The target is the sulfur relay protein TusB/DsrH from Frischella.

Target sequence: MFTNYGLNMTLHTIANTTIDINLILPNDIILFWQNGVILTLRDNAIIKQIKTITPHCYALESDLAARGLTQLVDSEIKIIDMLKVVKLTEKYSPQIAW

Starting minibinder: MLSEAIVEELKEIYELFKNDPDYTVYFKEDRDDDGEPVYYFSLSKKGRPLLRLKLNGEEILPIN

Here is the predicted structure of the unmutated complex.
Amino acid sequence: MFTNYGLNMTLHTIANTTIDINLILPNDIILFWQNGVILTLRDNAIIKQIKTITPHCYALESDLAARGLTQLVDSEIKIIDMLKVVKLTEKYSPQIAW
Amino acid sequence: MLSEAIVEELKEIYELFKNDPDYTVYFKEDRDDDGEPVYYFSLSKKGRPLLRLKLNGEEILPIN
């Protein structure tokens, strides 16, 4: 039998600006990539709400840079590369793509 | 260009995992119907999918 202490942490991959924050549970992992990175900008209402639910928010550096947004990201969002994305996929399940 | 930066990151990940027996990694460059590059990437660990991506020159589309 598998003991599941602290392993019910869903990885949400947010590729668009449409998201239902009611599906995010405390300590879930949120990865913003593709067009979803626009939700990570300072003072965005969505990122303010998500931060009240979970601290584990990440944005892909290459998608931010491609849109010229890297310097505008909320200071609490962790900017990561694709290798770190792979590490998140190894550690957290299930994955839900938005 | 957006796809070029991510493609280079995925090439690095491919090289990192291609010889690790716990992982299965696949990376392929192809062409779409208009002759534009399309890239397919997948990585699994012991049969569990970790990352599956299809990248074209204008969009990055997850295929998981």

Every structure and every change in binding here is a prediction, not a measurement.

## Mutant 1: Ile6, Phe17, Arg52

With valine in place of Ile6, tyrosine in place of Phe17 and alanine in place of Arg52, the binder is predicted to hold the target more tightly than the starting design does. Ile6 rests against target Met82, whereas the smaller valine only grazes it and its neighbours. Either ring at position 17 meets target Val86, and position 52 makes no lasting contact. These contacts do not explain the gain, but all three replacements pass into the running best.

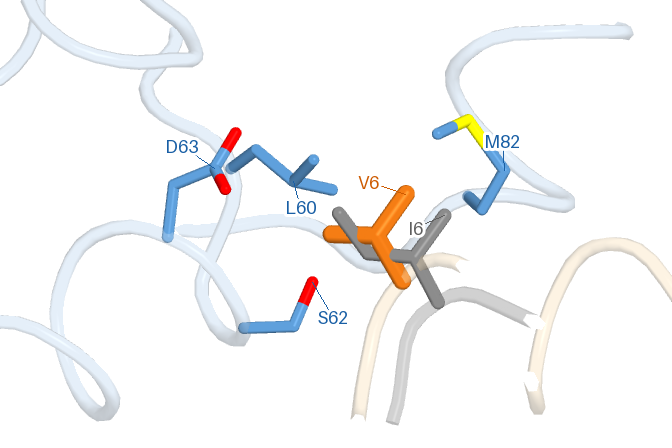
Valine (orange) in place of Ile6 (gray), with target Leu60, Ser62, Asp63 and Met82 in blue. These views use one predicted model apiece and draw its polar contacts as dashes; some don't hold up in repeat predictions, and the text doesn't count them.

## Mutant 2: Tyr17, Leu43, Leu51, Leu61

The mutant with tryptophan in place of Tyr17, phenylalanine in place of Leu43, lysine in place of Leu51 and isoleucine in place of Leu61 should bind far less avidly than the running best. No reliable complex emerges. Tyr17 and Leu43 share target Val86, where larger rings may crowd each other, and lysine probably suits target Trp33 less well than Leu51 does.

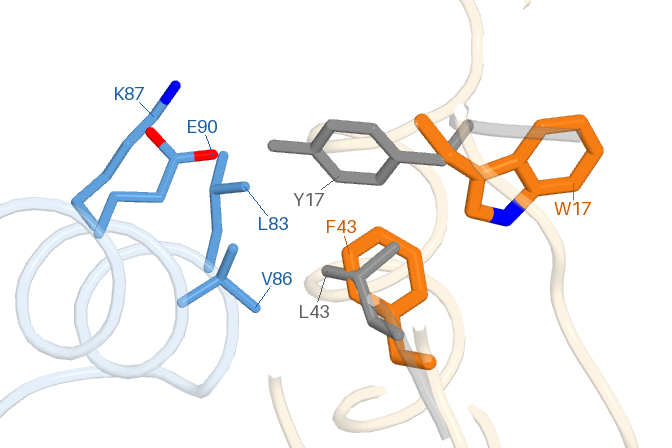
Tryptophan in place of Tyr17 and phenylalanine in place of Leu43, overlaid on the earlier pose near target Val86 and Glu90.

## Mutant 3: Tyr17, Lys46, Leu61

With phenylalanine in place of Tyr17, tyrosine in place of Lys46 and lysine in place of Leu61, the modelled complex is much less tight than with the running best. Phenylalanine still covers target Val86, and the other two positions stay out of steady contact. Elsewhere, binder Leu2 loses its packing against target Ala66, which hardly accounts for so large a drop.

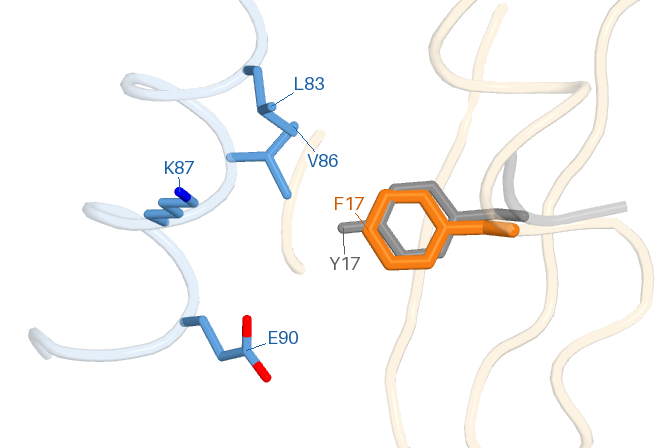
Phenylalanine in place of Tyr17, beside target Leu83, Val86, Lys87 and Glu90.

## Mutant 4: Leu2, Leu16

Assessed for binding, the mutant with tryptophan in place of Leu2 and glutamate in place of Leu16 is computed to be weaker than the running best. Leu2 lies against target Ala66 and Arg67; the indole, perhaps too bulky there, settles on target Asp63 instead. Glutamate brushes target Leu83 as Leu16 does, but puts a charge beside a nonpolar side chain.

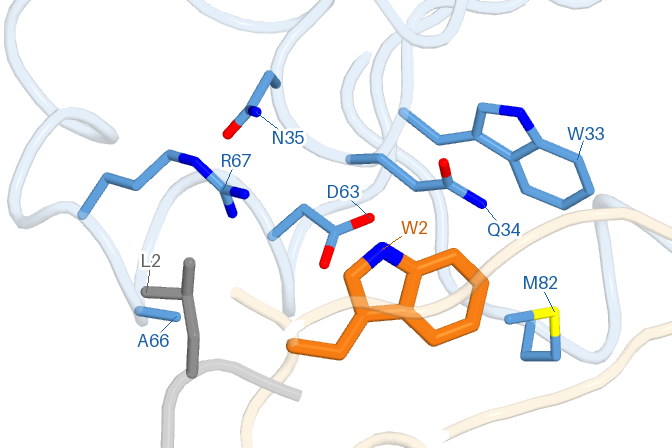
Tryptophan in place of Leu2, near target Asp63, Ala66 and Arg67.

## Mutant 5: Leu43, Leu50, Leu51

Tyrosine in place of Leu43, isoleucine in place of Leu50 and arginine in place of Leu51 are predicted to render the binder far less potent. It cannot be placed with confidence. In the running best these leucines cover target Val86, Thr89, Glu90 and Trp33, and the Leu50 backbone hydrogen-bonds to target Gln95. Adding a hydroxyl and a charge plausibly disrupts that packing.

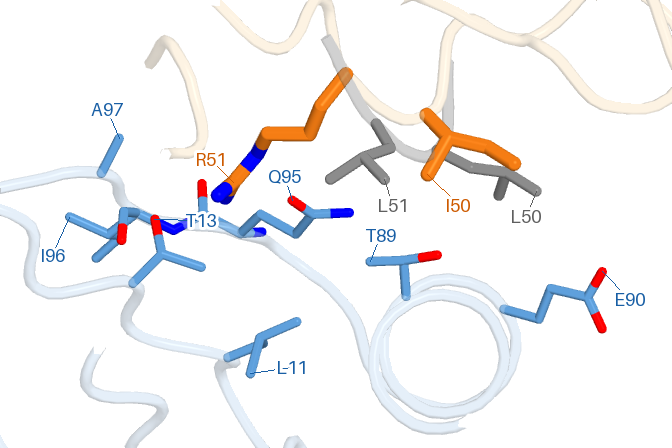
Isoleucine in place of Leu50 and arginine in place of Leu51, overlaid on the earlier pose near target Thr89, Glu90 and Gln95.

## Mutant 6: Glu9, Leu61, Ile63

Were the binder to take aspartate in place of Glu9, arginine in place of Leu61 and leucine in place of Ile63, a large loss of binding would be expected. Glu9 hydrogen-bonds to the target's Ser62 and Met82 backbone. Aspartate keeps the packing against Met82 but loses both bonds, presumably because it is one methylene shorter. Arg61 just reaches target Gln34, and position 63 has no steady partner.

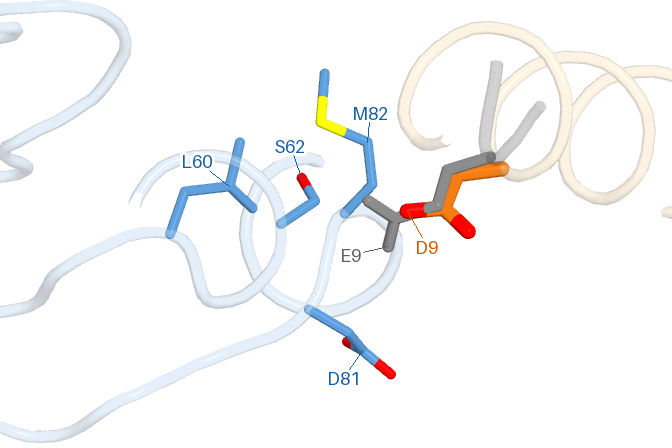
Aspartate in place of Glu9, with target Ser62, Asp81 and Met82.

## Mutant 7: Leu2, Ile13, Leu50

After taking aspartate in place of Leu2, arginine in place of Ile13 and methionine in place of Leu50, the binder is predicted to hold on far more loosely than the running best. Its position is uncertain, so only the old contacts guide us. Ile13 sits on target Met82 and Val86, a greasy patch unlikely to welcome arginine, and both leucines also have packing to lose.

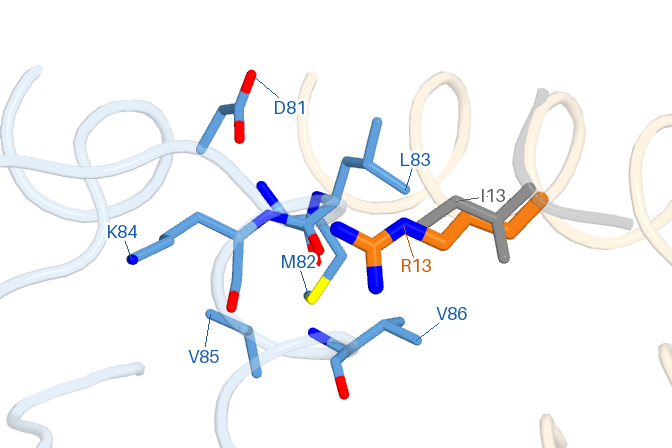
Arginine in place of Ile13, overlaid on the earlier pose near target Met82, Leu83 and Val86.

## Mutant 8: Glu4, Leu61

The mutant with aspartate in place of Glu4 and lysine in place of Leu61 should bind about as well as the running best. Neither acid at position 4 engages the target, and the lysine merely skims target Gln34. Both sites seem peripheral, and neither replacement is kept.

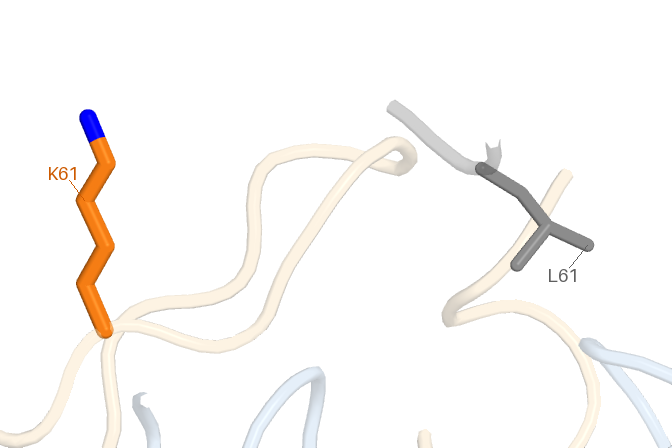
Lysine in place of Leu61, with the old binder overlaid on the new pose and no target residue near enough to draw.

## Mutant 9: Ala5, Tyr23, Pro49, Ile63

With glutamine in place of Ala5, histidine in place of Tyr23, threonine in place of Pro49 and phenylalanine in place of Ile63, the computed complex is far less tight than with the running best. Gln5 actually gains a hydrogen bond to target Glu61 and packing on target Ser62. Histidine keeps Tyr23's hydrogen bond to target Glu90 but loses its packing there, which may be costly. Contacts at positions 49 and 63 are unchanged, though removing proline could loosen the backbone.

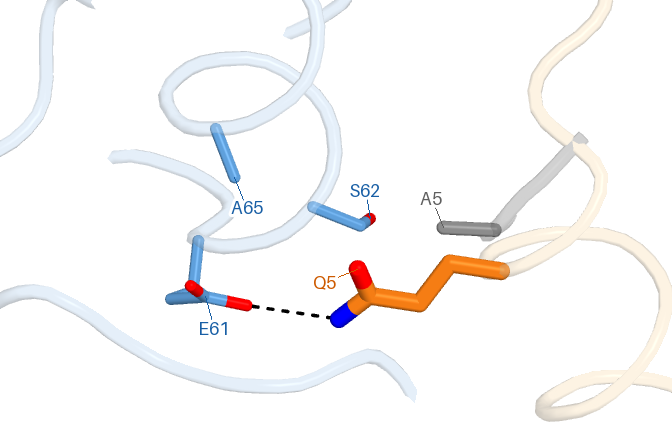
Glutamine in place of Ala5, with target Glu61, Ser62 and Ala65.

## Mutant 10: Glu9, Leu61

The mutant with histidine in place of Glu9 and lysine in place of Leu61 is predicted to bind much less strongly than the running best. There is no trustworthy pose. Since mutant 8 tolerates the same lysine, suspicion falls on histidine, which probably cannot reproduce glutamate's bonds to target Ser62 and Met82.

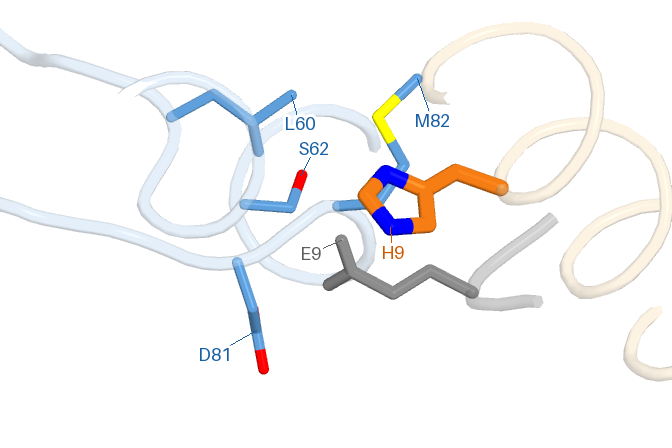
Histidine in place of Glu9, with target Ser62, Asp81 and Met82.

## Mutant 11: Glu9, Ile13, Leu50, Leu53

Threonine in place of Glu9, tyrosine in place of Ile13, lysine in place of Leu50 and phenylalanine in place of Leu53 are expected to render the binder far less potent. Its docking is unresolved. Threonine is probably too short for Glu9's hydrogen bonds, while the others alter side chains that cover target Met82, Val86, Thr89, Glu90 and Trp33. No single replacement can be blamed.

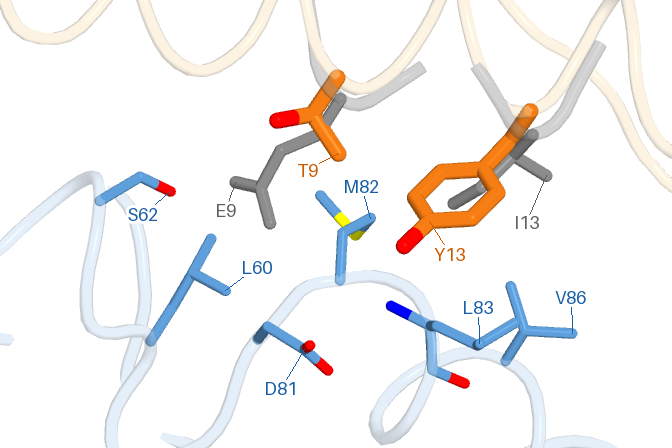
Tyrosine in place of Ile13 and threonine in place of Glu9, overlaid on the earlier pose near target Ser62, Met82 and Val86.

## Mutant 12: Lys28, Glu58, Ile60, Pro62

Were the binder to take valine in place of Lys28, aspartate in place of Glu58, valine in place of Ile60 and glutamine in place of Pro62, predicted binding would improve. None of the old residues steadily touches the target in the running best. Now Val60 meets target Gln34, and Gln62 hydrogen-bonds to target Thr13 and Gln95 while lying against Thr13 and Trp33. Binder Asn64 also bonds to Gln95, and positions 28 and 58 remain unengaged. Glutamine's amide, able to donate and accept hydrogen bonds, is a plausible contributor, though never tested alone. All four replacements enter the running best.

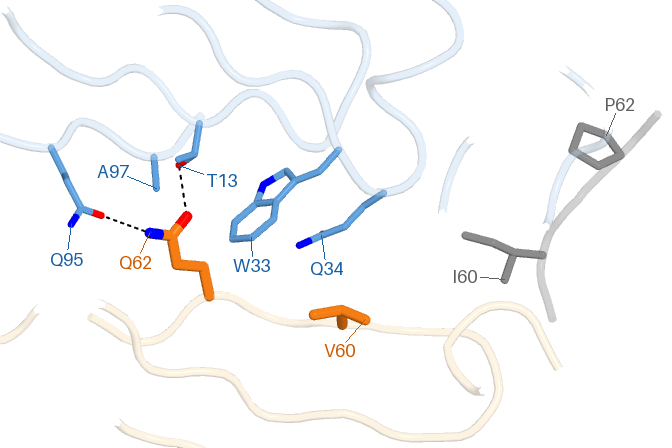
Glutamine in place of Pro62 and valine in place of Ile60 near target Thr13, Trp33, Gln34 and Gln95, with the old binder overlaid on the new pose.

## Mutant 13: Leu2, Tyr17, Arg48

With phenylalanine in place of Leu2, glutamate in place of Tyr17 and isoleucine in place of Arg48, the modelled binder holds on far more loosely than the running best. All three positions lose their target partners: Ala66 and Arg67 for Leu2, Val86 for Tyr17, and the Thr89 and Glu90 backbone for Arg48, whose hydrogen bonds an isoleucine side chain cannot make. Binder Leu10, Leu16 and Asn64 lose contacts too, and a new backbone bond from Val60 to target Gln34 evidently does not compensate.

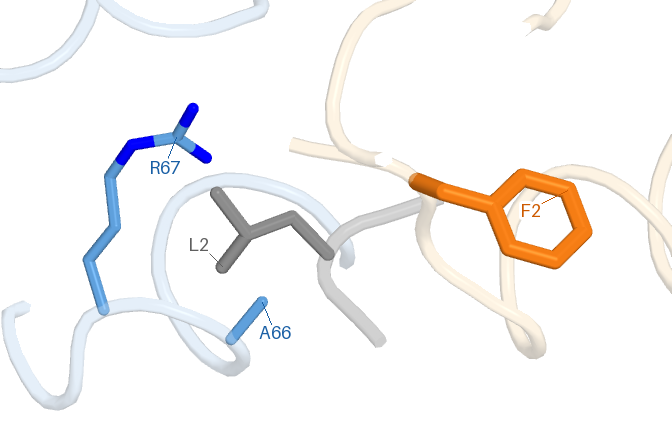
Phenylalanine in place of Leu2, with target Ala66 and Arg67.

## Mutant 14: Ile13, Pro49

The mutant with valine in place of both Ile13 and Pro49 should bind much as the running best does. Val13 keeps target Met82 but gives up Val86, and position 49 still only grazes target Gln95. A slightly smaller aliphatic residue seems acceptable at position 13, but the running best is unchanged.

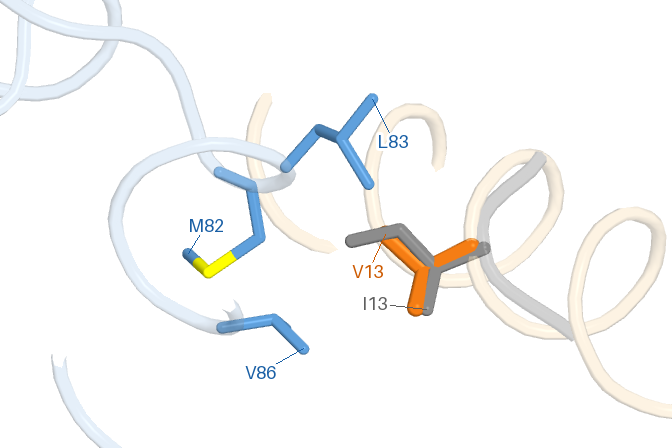
Valine in place of Ile13, with target Met82, Leu83 and Val86.

## Mutant 15: Met1, Lys54

With serine in place of Met1 and isoleucine in place of Lys54, the predicted complex is tighter than with the running best. Neither position has a steady target contact before or after, and binder Gln62 even loses its packing on target Thr13, so the interface offers no explanation. Isoleucine might stabilize its strand, but that is conjecture. Both replacements are carried forward.

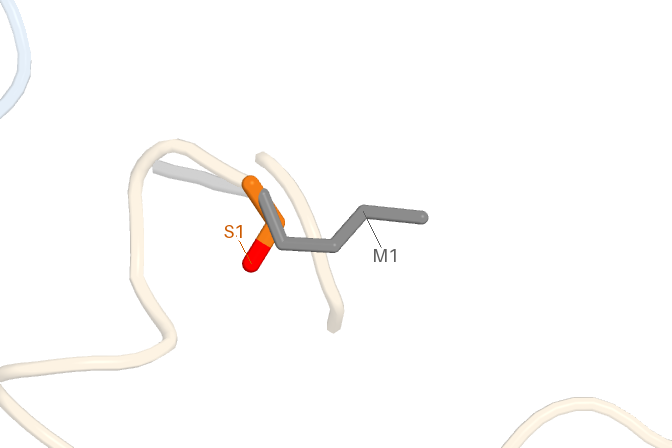
Serine in place of Met1, with no target residue near enough to draw.

## Mutant 16: Tyr23, Val60, Asn64

The mutant with glutamate in place of Tyr23, alanine in place of Val60 and methionine in place of Asn64 is computed to bind far less strongly than the running best. Where Tyr23 bonds to and leans on target Glu90, glutamate presents a like charge, and binder Lys45 loses its salt bridge to Glu90 as well. Repulsion is a likely cause, although methionine also forfeits the hydrogen bond to target Gln95. Ala60 still meets target Gln34, and binder Arg48 gains a bond to the backbone of target Tyr92.

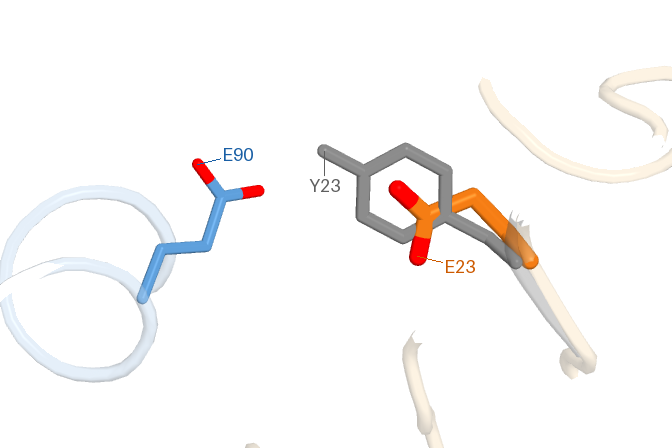
Glutamate in place of Tyr23, beside target Glu90.

## What the target wants

The best design overall is mutant 15, which combines the replacements of mutants 1, 12 and 15 and is predicted to bind far better than the starting design.

Final sequence: SLSEAVVEELKEIYELYKNDPDYTVYFVEDRDDDGEPVYYFSLSKKGRPLLALILNGDEVLQIN

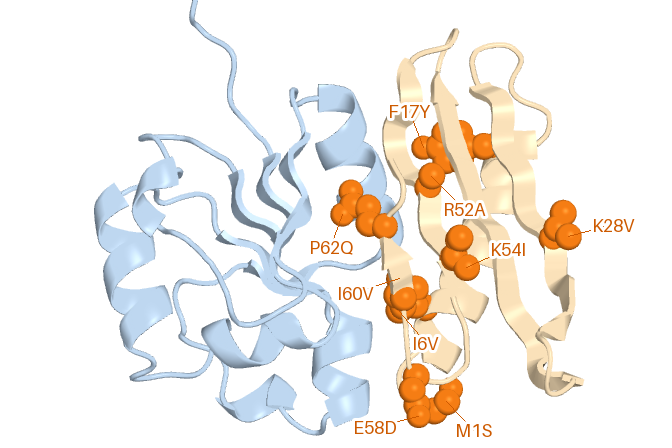
The final complex, with the target pale blue, the binder pale orange and side chains that differ from the start as orange spheres.

The predictions favor nonpolar cover for the target's Met82, Leu83 and Val86, supplied by binder Val6, Ile13, Leu16, Leu43 and the ring of Tyr17. They also favor leucines at binder position 2 against target Ala66 and Arg67, at 50 against Thr89 and Glu90, and at 51 and 53 against Trp33.

Around this packing, they favor polar side chains with enough reach. Binder Glu9 bridges target Ser62 and the Met82 backbone. Binder Tyr23, Lys45 and Arg48 surround target Glu90 with hydrogen-bond donors and positive charge. The amides of binder Gln62 and Asn64 engage target Gln95, with Gln62 also reaching target Thr13.

Although replacements always come in groups, the predictions argue against shortening or replacing Glu9, placing an acid beside target Glu90, putting charges on the nonpolar patches, and setting a large aromatic ring at binder position 2.